User: The target is a BFN domain-containing protein from Chlamydiota.

Target sequence: MQSELIQLNFDKIMQTRSYTVVILGTAEKRFAVYTDPQIGKTLQMFLTEAERLRPLTHDLIDKIFNGLDISVKQVVINDVQDTIYFARLFLEQNIGEMKHILEIDARPSDCLTLALMNNAPVYCTKEVLEKTIAVEE

Starting minibinder: QRREREAERILDRFDDAFDELVGLVSGEDARPLSEEERDQKIDELAERVIPNPSEEFRRIVRENLSDMLEGKADPFKIFKDLREEIEEFLQ

Predicted starting complex, target first:
């Protein structure tokens, strides 16, 4: 039986020298994903639509996707073990009139970045949301 | 005074050590820690903040960090709470 998916909104991103905090959630519950510090710069850049002089790695990936008729459909945060989150990237490739769905295990940082770049929705499973600790303002 | 400056140095070490611990356990190269590994990280933080720490100080650190390292408490709230307890300990 497939888990219920709950759509998440990006609230904000904060970073320190040692980690990045990504605040995700719904109107009822917000939670923090703590991850690597370098992702904070990348996520902020795409979140603000900052102009780039040279393509970044994710820009290269996006160009490859476009060249192969691959679109980013969604991201699902599908597990958390202690402090570590896991995510899956869902892609759709059009070959002729047929559509192929690709489900790829990938780092949450890459998944969230590609979702922001492509305005794709981000979800978590109900089970993951229940495990998260609500953050206070 | 001299005590106030020493307390500031201790809190600076705590800020750095705590920041690095969150980065270590939340990084994309991180893996879930065993109970023994969590205990070791707690002890390492306590000793980095105050060399040769008292058992009282070790307990303060352990009581605050255990749930965080298991993913049961928000690191930002733990930072604020533990930092305040350390400040009180140093008075």
């Amino acid at each position: 039986m497939q888990s219920e998916l709950i759509q998440l909104n990006f609230d904000k991103i904060m970073q320190t020298r040692s980690y990045t905090v990504v605040i995700l959630g719904t109107a009822e519950k917000r939670f923090a994903v703590y991850t690597d510090p370098q992702i904070g710069k990348t996520l902020q850049m795409f979140l603000t639509e900052a102009e780039r002089l040279r393509p970044l790695t994710h820009d290269l990936i996006d160009k490859i996707f476009n060249g192969l008729d691959i679109s980013v459909k969604q991201v699902v945060i599908n597990d958390v073990q202690d402090t570590i989150y896991f995510a899956r990237l869902f892609l759709e490739q059009n070959i002729g009139e047929m559509k192929h769905i690709l489900e790829i295990d990938a780092r949450p940082s890459d998944c969230l970045t590609l979702a922001l770049m492509n305005n794709a929705p981000v979800y978590c499973t109900k089970e993951v949301l229940e495990k998260t600790i609500a953050v206070e303002e | 005074q001299r005590r106030e400056r020493e307390a500031e140095r201790i809190l600076d070490r705590f800020d750095d050590a705590f920041d690095e611990l969150v980065g270590l356990v939340s990084g994309e190269d991180a893996r879930p820690l065993s109970e023994e590994e969590r205990d070791q990280k707690i002890d390492e933080l306590a000793e980095r903040v105050i060399p040769n720490p008292s058992e009282e100080f070790r307990r303060i650190v352990r009581e605050n960090l255990s749930d965080m390292l298991e993913g049961k408490a928000d690191p930002f709230k733990i930072f604020k709470d533990l930092r305040e307890e350390i400040e009180e300990f140093l008075q």

Model: The structures and binding effects described here are inferred by computation, not observed in experiments.

User: What does F76->L do to the binder?

Model: It is expected to help. In the binder's fourth helix, F76 only grazes the target's Y34. L76 rests against the target's V21, and its backbone forms a hydrogen bond with Y34. Leucine is still hydrophobic but is smaller than phenylalanine, which may let it settle closer to the target's strands. This design becomes the incumbent.

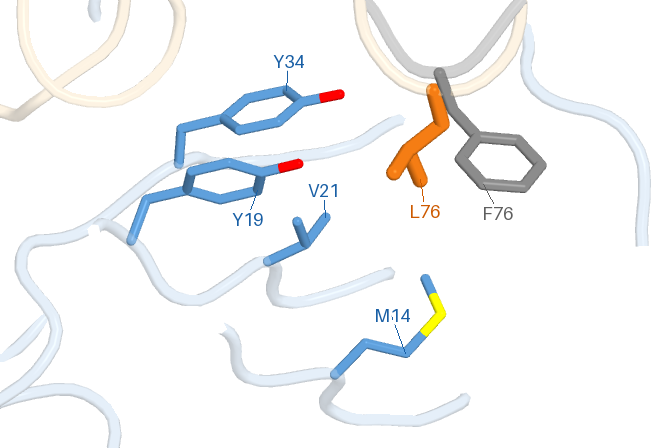
F76->L is shown near the target's M14, Y19, V21 and Y34, with the old side chain gray, the new one orange and target residues blue. The close-ups each come from a single predicted structure, whose polar contacts are dashed; the text goes by what most predictions agree on, which may be fewer bonds.

User: What about A73->F, in the loop before that helix?

Model: Predicted affinity decreases sharply. Alanine and phenylalanine both just skim the target's I133, so the ring adds no real packing. The loop may have trouble accommodating it, though the contacts don't explain so large a loss. A73 stays.

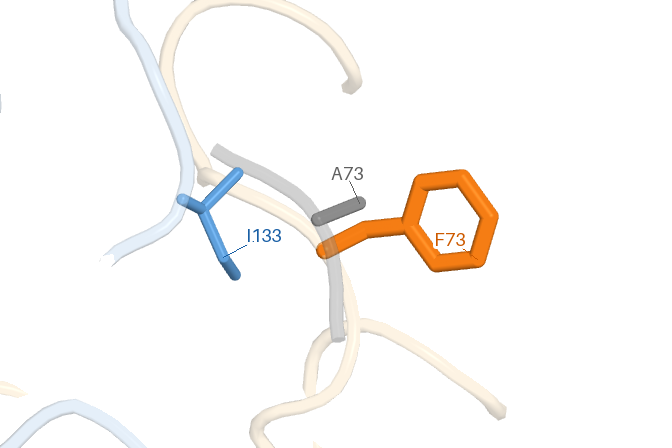
A73->F is shown beside the target's I133.

User: And A30->Q, in the loop after the first helix?

Model: That is predicted to be harmful. Either side chain only brushes the target's I84, which offers glutamine's amide no polar partner. Elsewhere, the binder's V25 backbone gains a hydrogen bond to the target's T83, binder E28 gains one to target T35, and binder P32 meets I84. Those gains leave the decline unexplained, and the mutation is dropped.

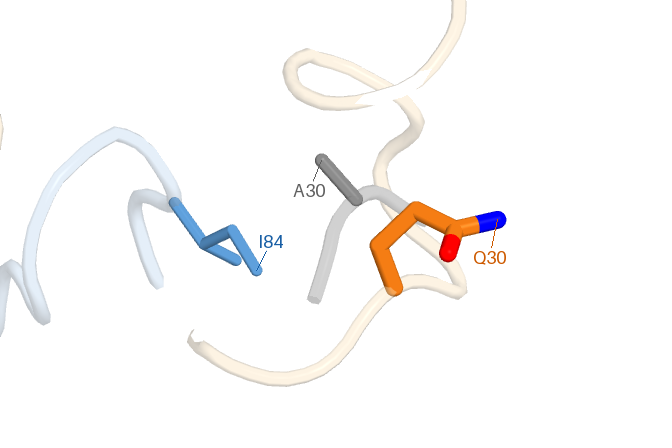
A30->Q is shown beside the target's I84.

User: How does E55->P fare?

Model: It is predicted to be harmless, with no real gain either. Position 55 lies in the binder's third helix, and neither residue keeps any lasting hold on the target. Proline can disturb a helix, but no clear cost shows up here. The incumbent keeps E55.

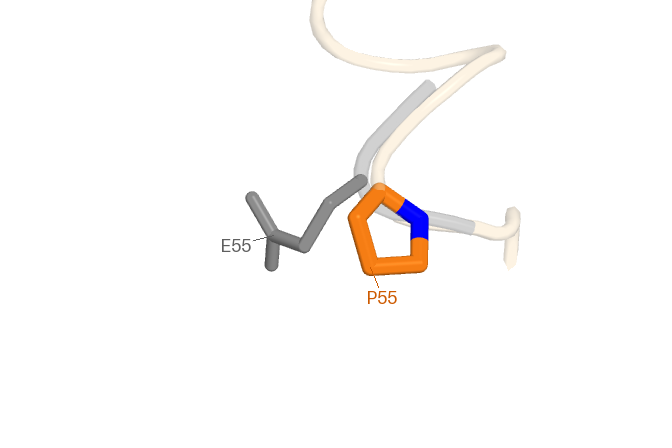
E55->P is shown, with no target residue near enough to draw.

User: What happens with D16->P, in the first helix?

Model: The design is predicted to bind more weakly. The binder's D16 forms a salt bridge with the target's R17, whereas P16 does not engage the target. Nearby, the binder's D19 shifts its packing from the target's S18 to T16. Losing the charge pair probably matters, and proline, which lacks a backbone NH, may also strain the helix. D16 is retained.

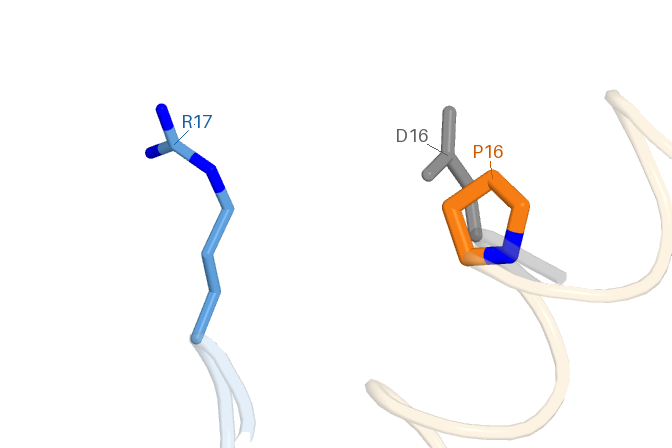
D16->P is shown with the target's R17.

User: What is the effect of V22->M, further along that helix?

Model: It is expected to hurt considerably. Both side chains lie against the target's Y19 and Y34, so methionine finds no new partner. The binder's D19 gains a salt bridge with target R17, while binder E28 leaves target P108 and picks up T35 and I39. Compact valine may fit the tyrosines better than a long, flexible chain, but the contacts alone don't account for the drop. V22 remains.

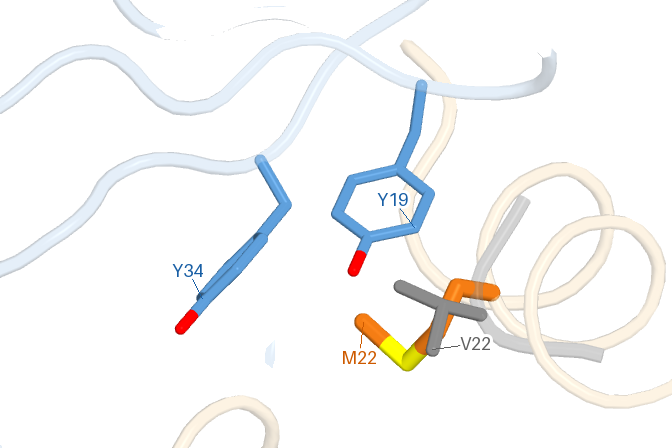
V22->M is shown with the target's Y19 and Y34.

User: What does the step G27->L bring?

Model: Predicted affinity increases. In the loop after the binder's first helix, glycine makes only glancing contact with the target's Y34 and I84. Leucine lies across the target's Y34, T35 and D36, while the binder's S26 gives up its contact with Y34.

The rest of the loop engages too. The binder's E28 forms a backbone-to-backbone hydrogen bond with target Y34 and also bonds to T35, and binder D29 forms a salt bridge with target R107. A nonpolar side chain here seems to seat the loop against the target's strand. L27 joins L76 in the incumbent.

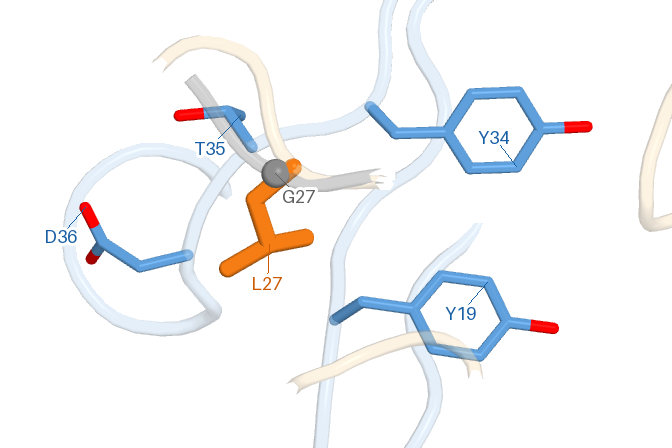
G27->L is shown with the target's Y19, Y34, T35 and D36.

User: How about G23->A, back in the first helix?

Model: The design is predicted to bind worse. Glycine sits just within reach of the target's S18 and Y19, and alanine's methyl presses against S18. The binder's S26 regains target Y34, but binder D19 loses its hydrogen bonds to the target's T16 and to the side chain and backbone of S18. Alanine usually suits helices, yet here even a methyl may hold the helix too far from the target's loop. G23 is kept.

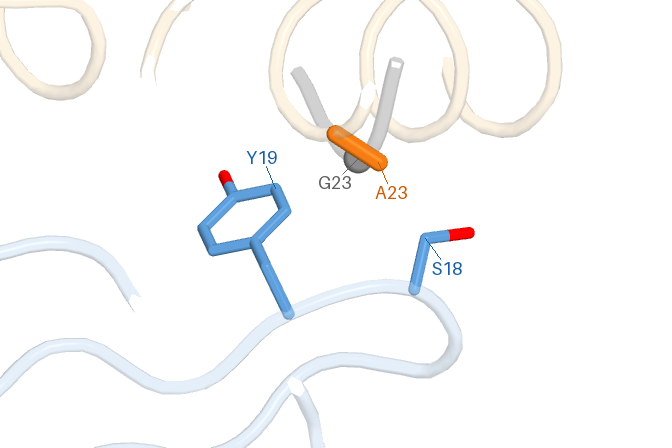
G23->A is shown with the target's S18 and Y19.

User: What comes of P75->R?

Model: It is predicted to be very harmful. P75, in the binder's fourth helix, leans on the target's Y34. Arginine keeps that contact and also reaches the target's T83, forming a hydrogen bond. However, the binder's L27 moves from target Y34 to Y19 as binder S26 returns to Y34. Binder E28 loses its backbone bond to Y34, and binder D29 its salt bridge with target R107. The long side chain appears to gain locally while unsettling that loop, so P75 stays.

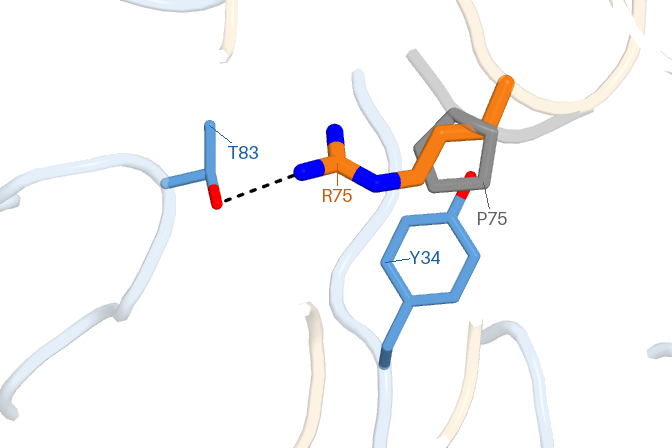
P75->R is shown with the target's Y34 and T83.

User: And D74->E, in the loop next door?

Model: Predicted affinity is essentially unchanged. The binder's D74 hydrogen-bonds to the target's Y34 and touches V135. Glutamate does both and adds packing against the target's Y34 and I133, while the binder's L76 slips off Y34. Either acid can apparently serve the tyrosine's hydroxyl, and the extra length brings no net benefit. The incumbent keeps D74.

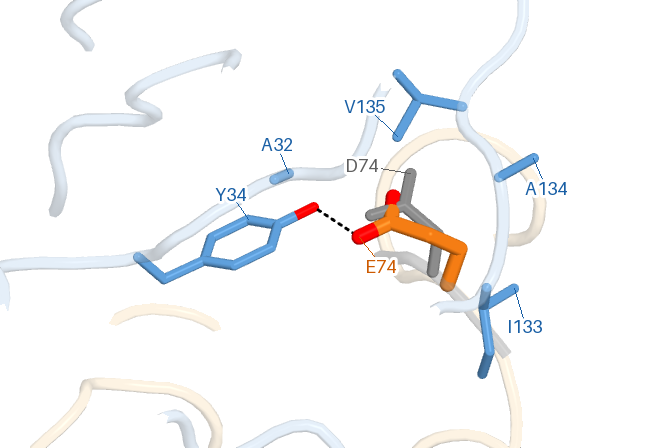
D74->E is shown with the target's A32, Y34, I133, A134 and V135.

User: What does L27->R do?

Model: The design is predicted to bind much more weakly. Leucine covers the target's Y34, T35 and D36, but arginine only grazes D36 and forms no salt bridge with it. The binder's E28 loses its backbone bond to Y34 and ends up near the like-charged D36. Binder D29 parts from target R107, and binder L76 from target M14. Binder V25 and S26 pick up target T83 and Y34, respectively, without making up the loss. Since glycine also falls short of leucine, nonpolar packing seems to be what counts. L27 stays.

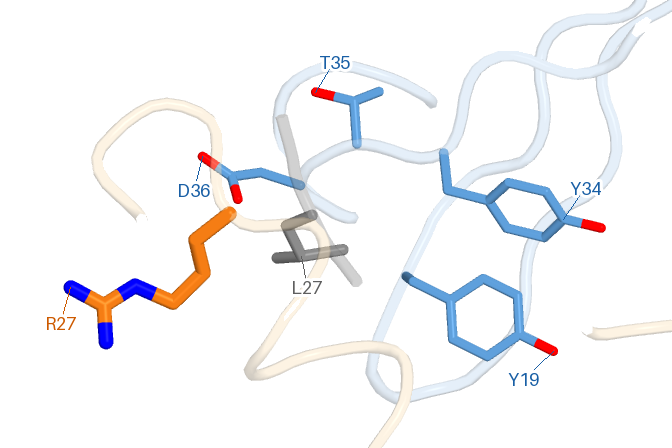
L27->R is shown with the target's Y19, Y34, T35 and D36.

User: What about E28->H, in the same loop?

Model: This is expected to hurt badly. The binder's E28 pairs its backbone with the target's Y34, hydrogen-bonds to T35 and to the side chain and backbone of S109, and nestles against T35, R107, P108 and S109. Histidine keeps only the contact with R107. The binder's L27, D29 and L76 also lose target Y34, R107 and M14, respectively, though binder V25 and S26 again find T83 and Y34. A rigid, mostly neutral ring probably cannot replace a carboxylate among these hydrogen-bond donors. The mutation is discarded.

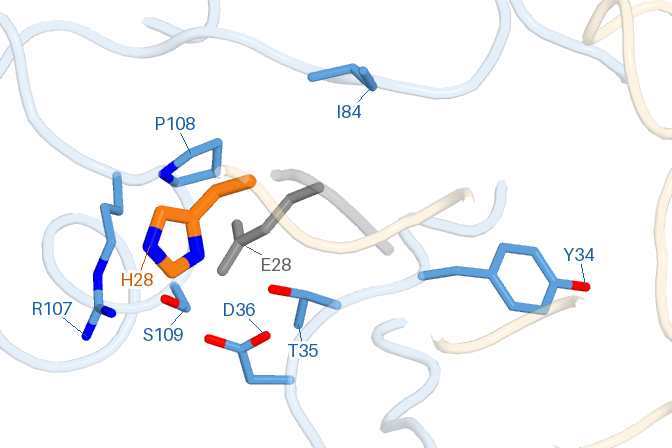
E28->H is shown with the target's Y34, T35, D36, I84, R107, P108 and S109.

User: And E28->G?

Model: Predicted affinity decreases steeply. Glycine retains none of glutamate's contacts, not even the backbone bond to the target's Y34. The binder's D29 loses its salt bridge with target R107, and binder S26 returns to Y34. Because a ring and a missing side chain both do poorly, glutamate's own reach and hydrogen bonding likely anchor the loop. E28 remains.

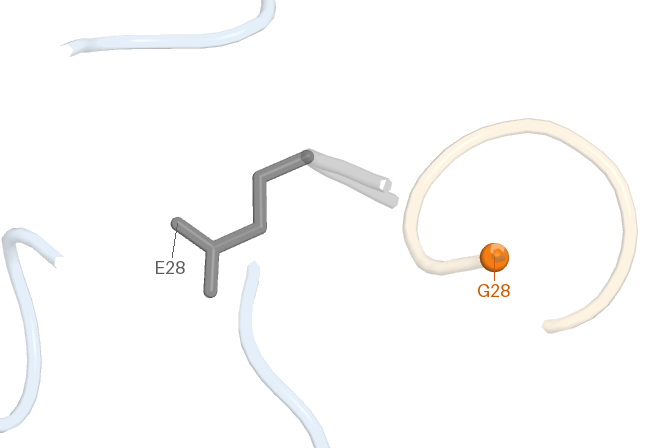
E28->G is shown with the old binder laid onto the new pose and no target residue near enough to draw.

User: How does D74->I compare with the incumbent?

Model: It is predicted to bind worse. Isoleucine keeps aspartate's contact with the target's V135 and adds I133, but its side chain cannot hydrogen-bond to the target's Y34. The binder's L76 also loses target M14. Glutamate preserves the bond and is tolerated, which suggests that an acceptor matters more here than added hydrophobic contact. D74 stays.

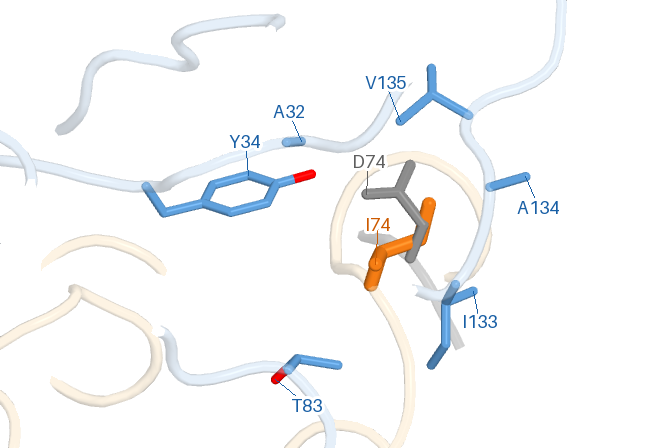
D74->I is shown with the target's A32, Y34, T83, I133, A134 and V135.

User: What happens with L76->W?

Model: It is predicted to be harmful. In the incumbent, L76 sits against the target's M14, V21 and Y34. Tryptophan keeps M14 and the backbone hydrogen bond to Y34, but no longer fits snugly against V21 or Y34. Phenylalanine also misses V21, so this spot seems to suit a branched aliphatic chain better than a broad aromatic ring. L76 is retained.

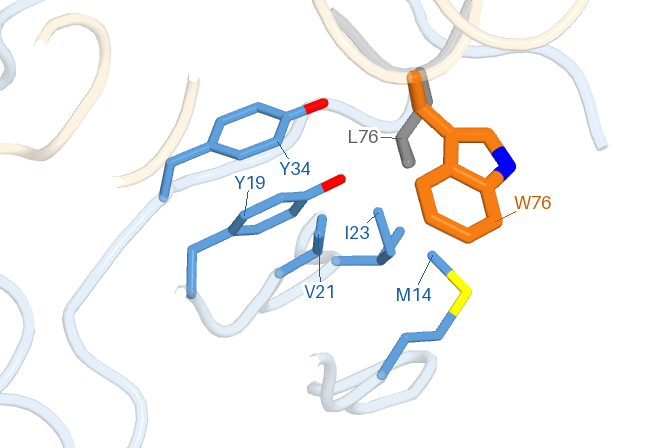
L76->W is shown with the target's M14, Y19, V21, I23 and Y34.

User: What is the effect of G71->K?

Model: The design is predicted to bind more tightly. In the loop before the binder's fourth helix, glycine hardly reaches the target's D82 and T83, whereas lysine rests against T83. The binder's E28 gains contact with target V33, while binder D19 and L76 lose target Y19 and M14, respectively. The benefit may come from packing by lysine's long chain. The nearby negative charge of D82 could contribute, but no salt bridge appears. K71 enters the incumbent.

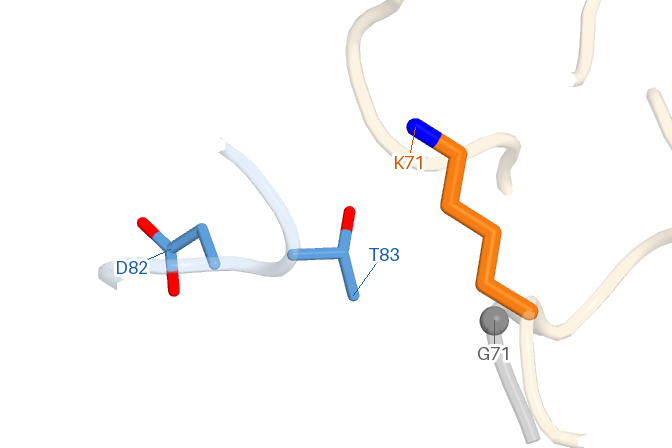
G71->K is shown with the target's D82 and T83.

User: Which design is best overall?

Model: The one carrying G27->L/G71->K/F76->L. It is predicted to bind far more tightly than the starting design, and its interface is modelled with confidence.

Final sequence: QRREREAERILDRFDDAFDELVGLVSLEDARPLSEEERDQKIDELAERVIPNPSEEFRRIVRENLSDMLEKKADPLKIFKDLREEIEEFLQ

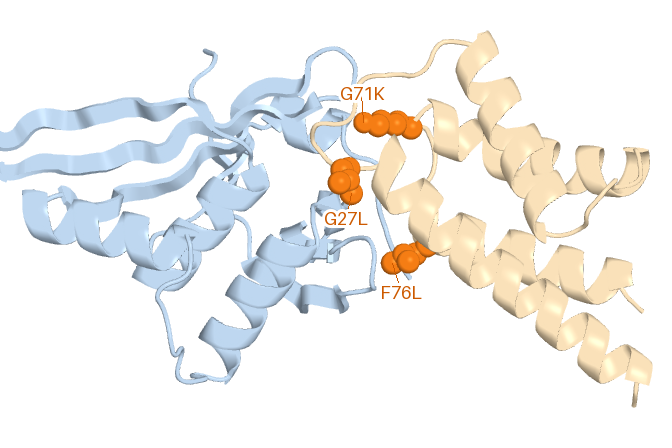
The whole final complex is shown, with the target pale blue, the binder pale orange and side chains that differ from the start as orange spheres.

User: What does this target want from a binder?

Model: The predictions favor a close fit around the target's Y34. The binder surrounds it with compact nonpolar side chains at V22, L27, P75 and L76, with L76 also reaching target V21. An acid at binder position 74, either aspartate or glutamate, supplies a hydrogen bond to the tyrosine.

They also favor a polar anchor: glutamate at binder position 28, bonded to the target's T35 and S109, with binder D29 pairing with target R107. On the first helix, the binder's D16 and D19 meet the target's T16, R17 and S18, and glycine at 23 appears to leave the room this needs. Lysine at 71 adds contact with the target's T83.

The models disfavor proline at binder position 16, methionine at 22, alanine at 23, glutamine at 30, isoleucine at 74, arginine at 27 or 75, aromatic rings at 73 or 76, and histidine or glycine at 28. Above all, they favor keeping the binder's L27, E28 and D29 seated, since new contacts elsewhere do not appear to compensate for loosening that loop.